User: How does a nanobody grip a surface that mixes charged side chains with nonpolar ones? The target is a type III secretion protein from Enterobacterales, possibly just one domain of it.

Target sequence: MKLPDSLAALESVHVVKMRSDRLILDVAEQRAWCSCFPQGVCIAMDTGLTVSDVDWLQRVCLWFASVPTCVNDSLLVESERLFLLRLNRTTFSTQEWEASLSKQQDIADWLIRFGEKSGLLLHPHSGA

Starting nanobody: QVQLVESGGGLAQAGGSLRLSCAASGRTKDIYIMAWFRQPPGKEREFVAAGTIRGGITYYADSVKGRFTISRDNAKNTVYLQMNSLKPEDTAVYYCAADVGFGVYNSGEYDYWGQGTQVTVSS

Predicted complex (target, then binder):
């Protein structure tokens, strides 16, 4: 599976590895994966946050529900790690891809800062 | 392309300790996570422990939690598995694995594997 040409043209985007159903990317040095569907392209960015606090997660979900510009974004918890998912159209131009990825990175940065300000950042060794 | 070389396997008594090492070479900058798996005699390969290169996030199988510790030497691109309070059921071939993606527990998601090192724990 290959990236859309308009996405691959961005200097900030590098394919690290091709998997059977996913591409592993670096987007401006942030590790991510990409899944392509007939109707869209999902980009999942690793926020670097781990989740063991249900109260913190509930507050983040409430914030997302209150922000109209995040309608194409969602959160995924996988292996106790928090990913920020964004659905994009396969037909995006290079300019549309750049704007979408920039917005997704802004949201990821906000999530990290929100976690730090709340004093609920997860330890790197959640089992230890 | 990444090469992994394990060392430190051998014989131990129950209750004893061993320390395994896994040295990574080649295009190590692409590695996101390194892990240890083991294959007990006559059984399928199973997850033991993993650590992310960034953030220092660690994962452990329930059967080894509290007894085994995964750690990393950033300067040497080397991952260690400190195995304490060894039990006969820890006897297995231990494999080092590395991945560029987000797999943790599933051996099929790791692209790079070492040759394996035998650990034998006598009762």

Model: It has to cover nonpolar surface while giving partners to the charges it shields from water. The structures and outcomes here are all computed predictions, not laboratory measurements. Numbering runs sequentially along each chain, without an antibody scheme. Mutations are always in the binder, and the residues they touch are the target's. Each candidate is made from, and compared with, the incumbent, the best design so far.

User: Binder D30, in CDR1, rests on target V16 and hydrogen-bonds through its backbone to R31. Evaluate D to V at position 30.

Model: There is no discernible effect on predicted affinity, so the start remains the incumbent. Valine loses the V16 contact but keeps the backbone bond, which may matter more than the side chain.

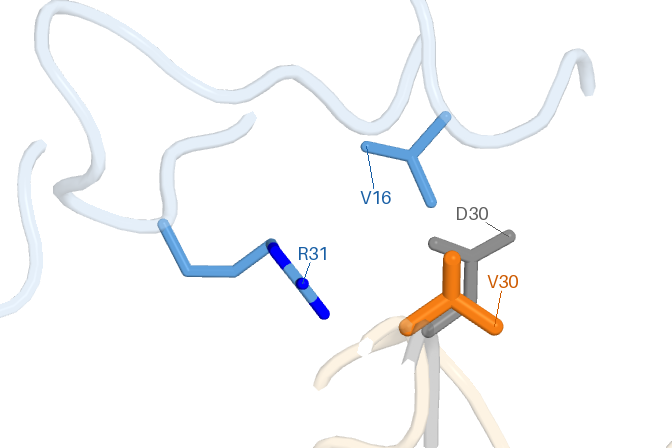
D to V at position 30 near V16 and R31, with the old side chain gray, the new one orange and target residues blue. Only one of the repeated predictions is pictured each time, with dashes for its possible hydrogen bonds; only those that persist from model to model count as bonds in the text.

User: Binder Y32 lies against target R31 and hydrogen-bonds to D46, while V100 in CDR3 touches V16 and K17 and makes a backbone bond to R31. Assume Y to E at position 32 and V to I at position 100. Is binding predicted to drop?

Model: Yes, it is predicted to drop, and no reliable pose emerges. Glutamate may be repelled by target D46, or isoleucine may crowd its site; the pair can't be separated.

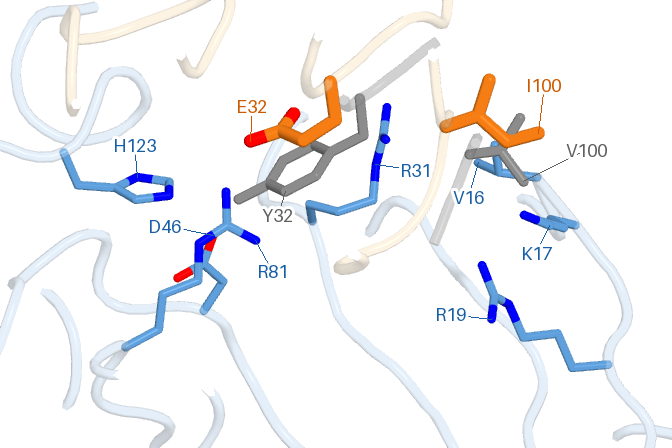
Y to E at position 32 and V to I at position 100, with target V16, K17, R31 and D46.

User: Binder R54, in CDR2, hydrogen-bonds to the backbone of target E29. Does R to Y at position 54 strengthen binding?

Model: No, predicted binding matches the incumbent's, which stays. Tyrosine finds no lasting contact, so the bond to E29 seems to be worth little.

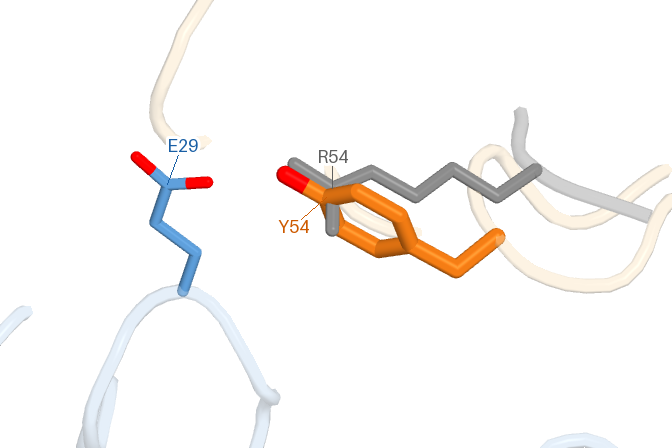
R to Y at position 54, with target E29.

User: Binder D111 forms a salt bridge with target R19. Is D to Y at position 111 a gain or a loss?

Model: A predicted loss, with no dependable pose. The likely cost is replacing arginine's charged partner with a bulky neutral ring.

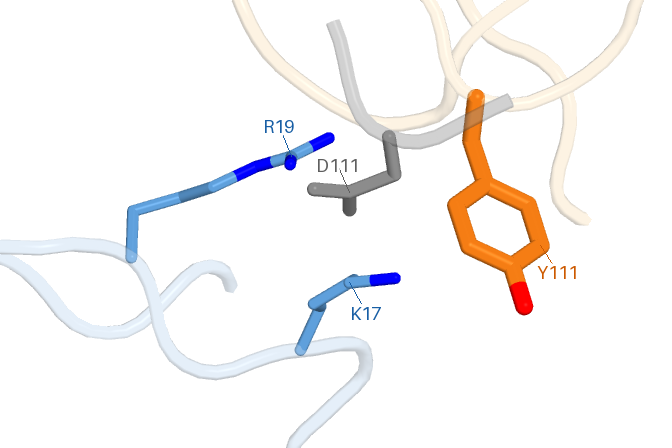
D to Y at position 111, with target K17 and R19.

User: Evaluate R to F at position 54, again replacing the arginine that bonds to target E29.

Model: Predicted affinity increases, making this the incumbent. Phenylalanine settles against target D46, T47 and G48, and binder T52 now meets R81. Since tyrosine doesn't settle there, its hydroxyl may be awkward to accommodate.

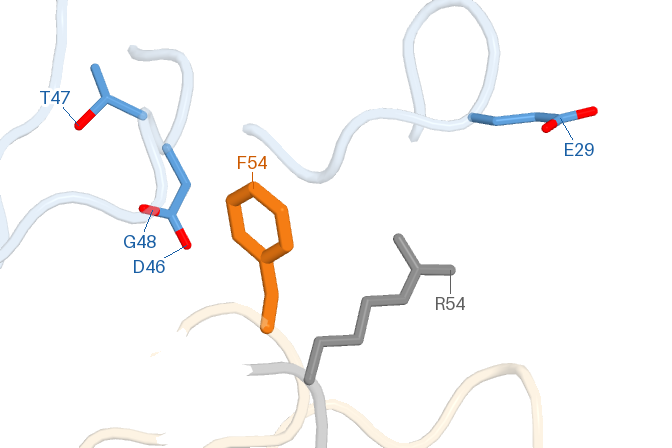
R to F at position 54, with target E29, D46, T47 and G48.

User: Binder I57 sits against target T50 and R81. Assume I to F at position 57. Is binding predicted to drop?

Model: Yes, it is predicted to drop sharply, and the pose becomes uncertain. With the loop as it stands, the ring may not fit where isoleucine does.

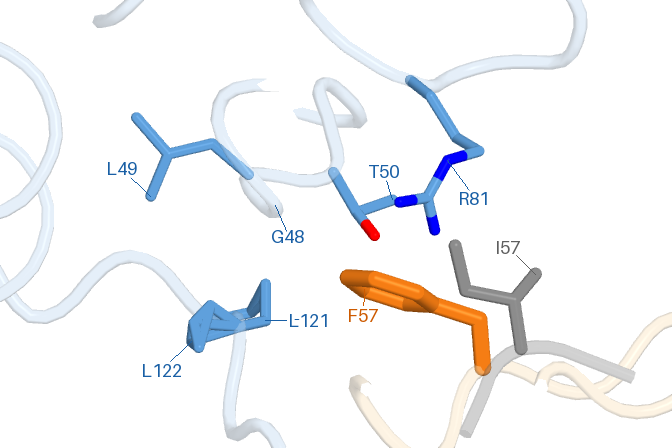
I to F at position 57, with target G48, L49, T50 and R81.

User: Binder F54 covers target D46 through G48, Y59 touches S79 and hydrogen-bonds to its backbone and to R81, and D99 pairs with R19. Do F to Y at position 54, Y to F at position 59 and D to S at position 99 together strengthen binding?

Model: No, predicted binding weakens. Y54 disengages, F59 merely leans on R81, and S99 offers R19 a hydrogen bond in place of a salt bridge. Binder E109 gains a salt bridge to R19, apparently not enough. Any of the mutations could be responsible.

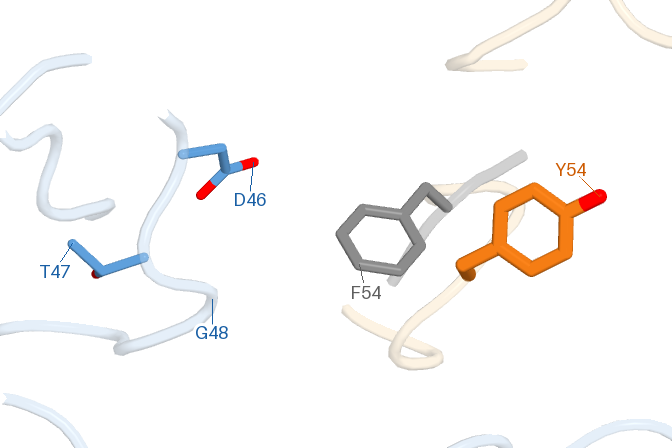
F to Y at position 54, with target D46, T47 and G48.

User: Binder T52 touches target R81. Is T to I at position 52 a gain or a loss?

Model: A loss, as modelled. Isoleucine still touches R81, but binder F54 leaves D46, T47 and G48. The larger side chain may dislodge its neighbor in this loop arrangement.

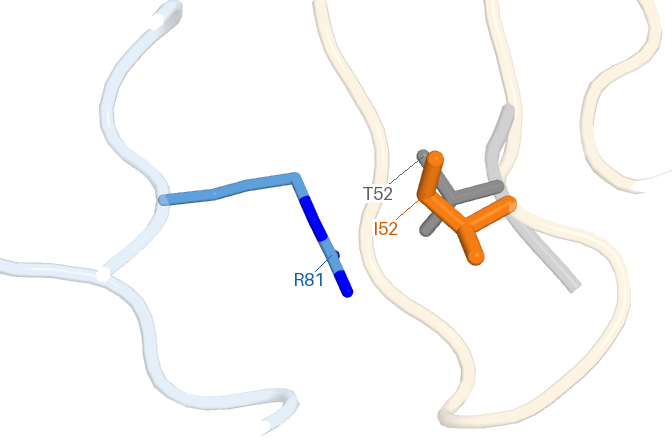
T to I at position 52, with target R81.

User: Binder E109 only grazes target R19. Evaluate E to K at position 109.

Model: Predicted affinity decreases steeply, and no trustworthy pose remains. Charge acts beyond direct contact, so lysine probably repels R19 and undermines the binder's acidic cluster.

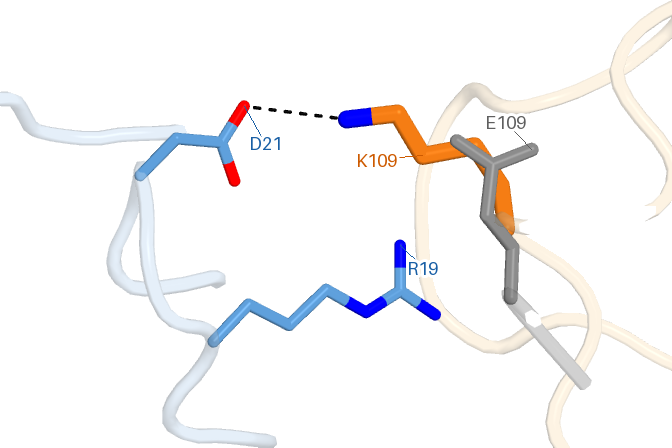
E to K at position 109, with target R19 and D21.

User: Assume I to S at position 57, replacing the isoleucine against target T50 and R81. Is binding predicted to drop?

Model: Yes, a large drop is predicted. Serine hydrogen-bonds to both residues, but binder F102 loses its backbone bond to R81. Polar bonds that water could equally supply seem a poor trade for nonpolar bulk.

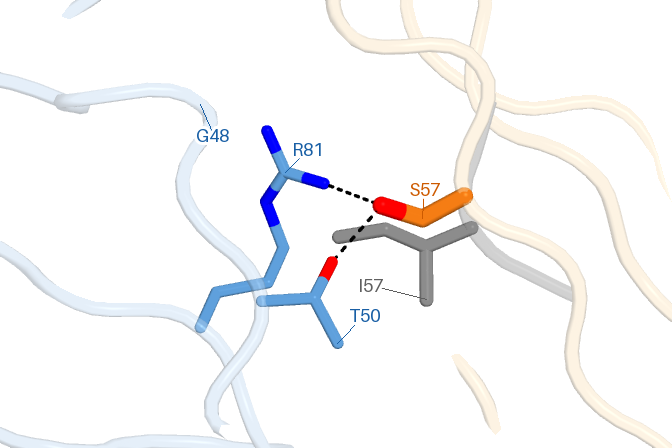
I to S at position 57, with target G48, T50 and R81.

User: Binder G55 just brushes target G48. Does G to R at position 55 strengthen binding?

Model: Yes, stronger binding is predicted, and this becomes the incumbent. Arginine lies along G48, hydrogen-bonds to its backbone and forms a salt bridge with E116 on a target helix. That reach likely outweighs binder T52 losing its hold on R81.

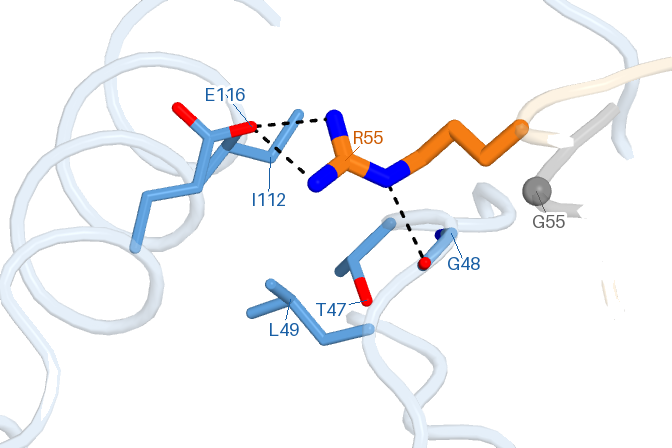
G to R at position 55, with target T47, G48, I112 and E116.

User: Binder I53 has no stable contact, I57 now touches target G48, T50 and R81, and D111 pairs with K17 and R19. Are I to R at position 53, I to F at position 57 and D to E at position 111 together a gain or a loss?

Model: A predicted gain, and all are carried forward. The pose shifts: F57 lies on target T47, G48 and I112, E111 keeps the salt bridges, and R53 stays unengaged. Binder F54 moves from D46 and G48 toward D26 and E29, while binder D30 bonds to H14 and escapes the like charge of D26. The new pose may make room for the ring that fared badly earlier, though no single mutation can be credited.

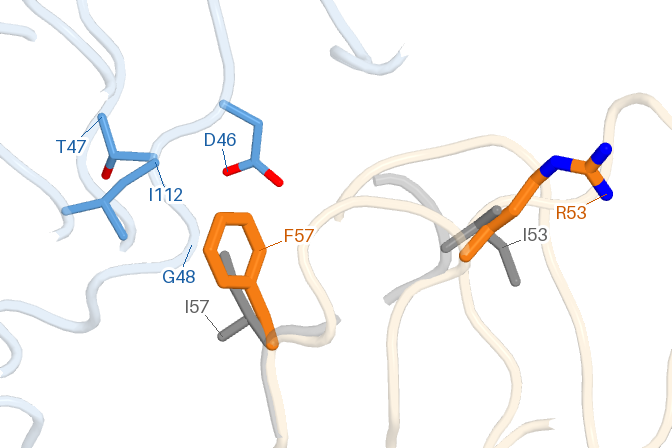
I to R at position 53 and I to F at position 57, with the old binder laid onto the new pose near target D46, T47, G48 and I112.

User: Binder Y105 hydrogen-bonds to target T50. Evaluate Y to G at position 105.

Model: Predicted affinity shows no discernible change, so the incumbent stands. Glycine loses the contact, but binder Y59 comes to rest on T50, perhaps compensating.

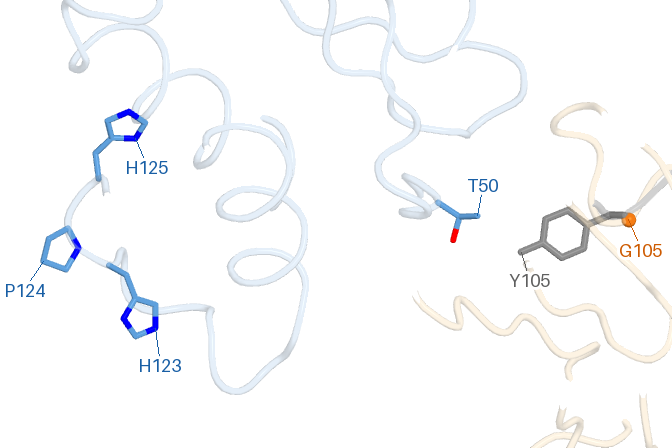
Y to G at position 105, with target T50, H123, P124 and H125.

User: Binder T52 and V104 each only skim target R81. Assume T to I at position 52 and V to P at position 104. Is binding predicted to drop?

Model: No, it is predicted to rise, giving a new incumbent. Both new residues touch the target only lightly. Binder F54 trades D26 and E29 for T47 and I112, and R55 gives up a bond to Q30 and also meets I112. The benefit is probably indirect, through loop shape. Either proline or the altered surroundings could explain why isoleucine is now acceptable.

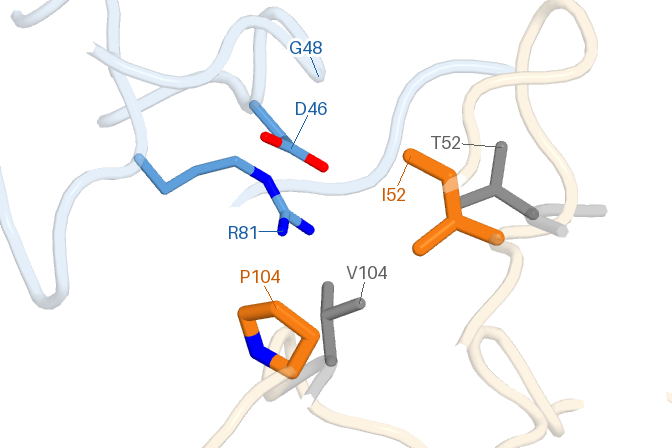
T to I at position 52 and V to P at position 104, with target D46, G48 and R81.

User: Binder D30 hydrogen-bonds to target H14, touches V16 and keeps its backbone bond to R31, while D99 pairs with R19. Do D to E at position 30 and D to V at position 99 strengthen binding?

Model: No, predicted binding weakens greatly. E30 swaps H14 for a salt bridge with K17, V99 detaches, and the pose shifts, taking binder F54 off T47 and I112 and F57 off E116. Losing the charge at 99 is a plausible cause, but it isn't tested alone.

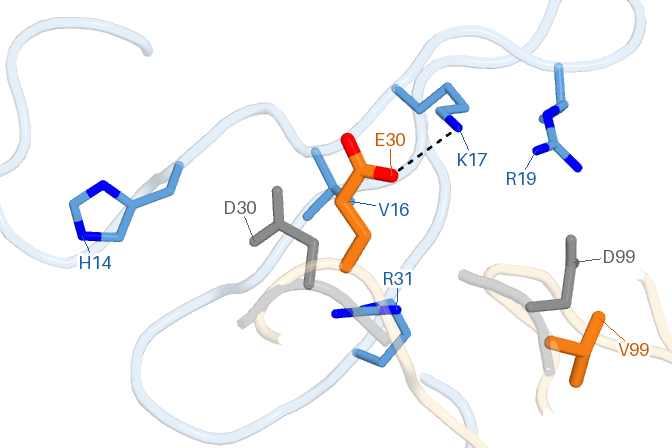
D to E at position 30 and D to V at position 99, with target H14, V16, K17, R19 and R31.

User: Binder R55 now pairs with target D109 and touches I112. F57 covers G48, L49, I112 and E116, and F102 nestles among R31, A32, W33, D46 and F83, with a backbone bond to R81. Are R to I at position 55, F to I at position 57 and F to V at position 102 a gain or a loss?

Model: A heavy predicted loss. In a shifted pose, I55 touches G48, I57 touches G48 and R81, and V102 keeps only W33, F83 and the backbone bond. Binder F54 also leaves T47 and I112. Losing the helix contacts and underfilling the site around W33 may both contribute.

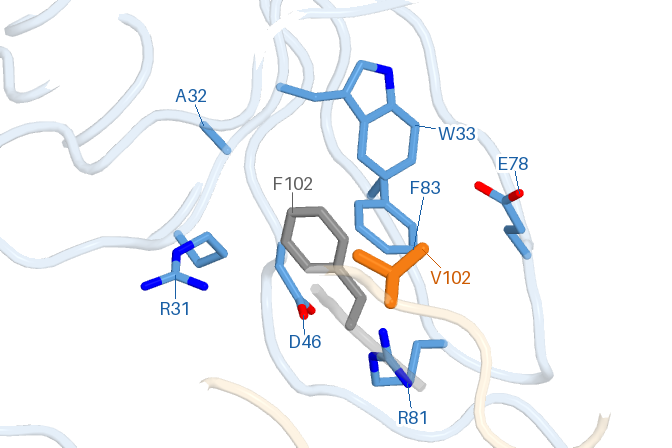
F to V at position 102, with target R31, A32, W33, D46, R81 and F83.

User: Evaluate D to W at position 30, replacing the aspartate that meets target H14, V16 and R31.

Model: Predicted affinity is essentially unchanged, and the incumbent stays. Tryptophan spreads over H14, V16 and D26 and preserves the backbone bond, while binder Y59 gains T50 and F57 loses E116. As with valine, the side chain seems to matter little.

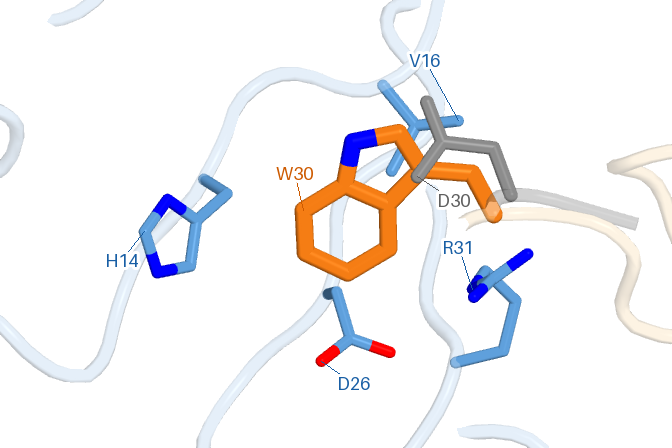
D to W at position 30, with target H14, V16, D26 and R31.

User: Binder Y32 lies on target R31 and D46 and hydrogen-bonds to D46, while R55 engages D109 and I112. Assume Y to W at position 32 and R to Y at position 55. Is binding predicted to drop?

Model: Yes, it is predicted to fall far, with no credible pose. The pair removes both a hydroxyl suited to D46 and a charge suited to D109, and either could be the cause.

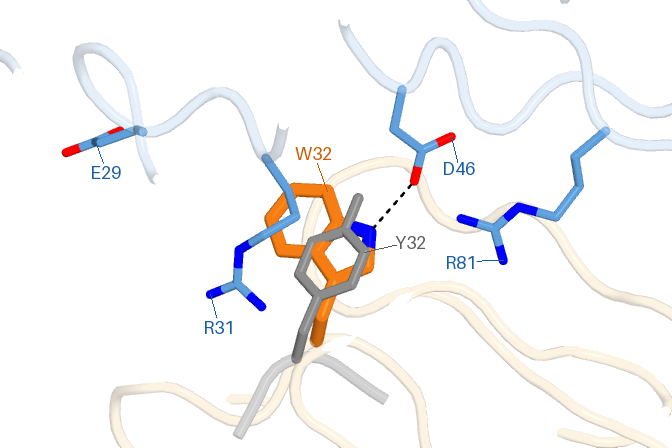
Y to W at position 32, with target E29, R31, D46 and R81.

User: Which design is best overall, and what does this target want?

Model: The best carries I52, R53, F54, R55, F57, P104 and E111. It has a confidently modelled interface and is predicted to bind far better than the start.

Final sequence: QVQLVESGGGLAQAGGSLRLSCAASGRTKDIYIMAWFRQPPGKEREFVAAGIRFRGFTYYADSVKGRFTISRDNAKNTVYLQMNSLKPEDTAVYYCAADVGFGPYNSGEYEYWGQGTQVTVSS

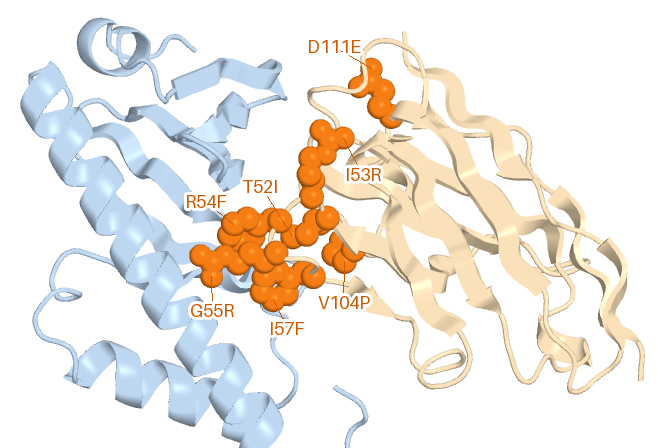
The whole final complex, with the target pale blue, the binder pale orange and side chains that differ from the start as orange spheres.

The predictions favor acidic residues at binder positions 99, 109 and 111, toward the target's basic K17 and R19. They favor keeping F102 against target W33 and F83, V100 against V16 and K17, and Y32 and Y59 with their hydrogen bonds, although these are only changed in combinations. Backbone bonds from binder 30 and 100 to target R31, and from 102 to R81, help frame the interface.

In CDR2, they favor phenylalanine at 54 near target T47, arginine at 55 reaching the acidic residues around I112, and nonpolar bulk at 57. F57 and I52 depend on context, since each does worse when introduced alone into an earlier design. Positions 30 and 105 look tolerant, without offering a clear gain.

They argue against putting positive charge near target R19, removing its acidic partners, or trading nonpolar packing at binder position 57 for a small polar side chain.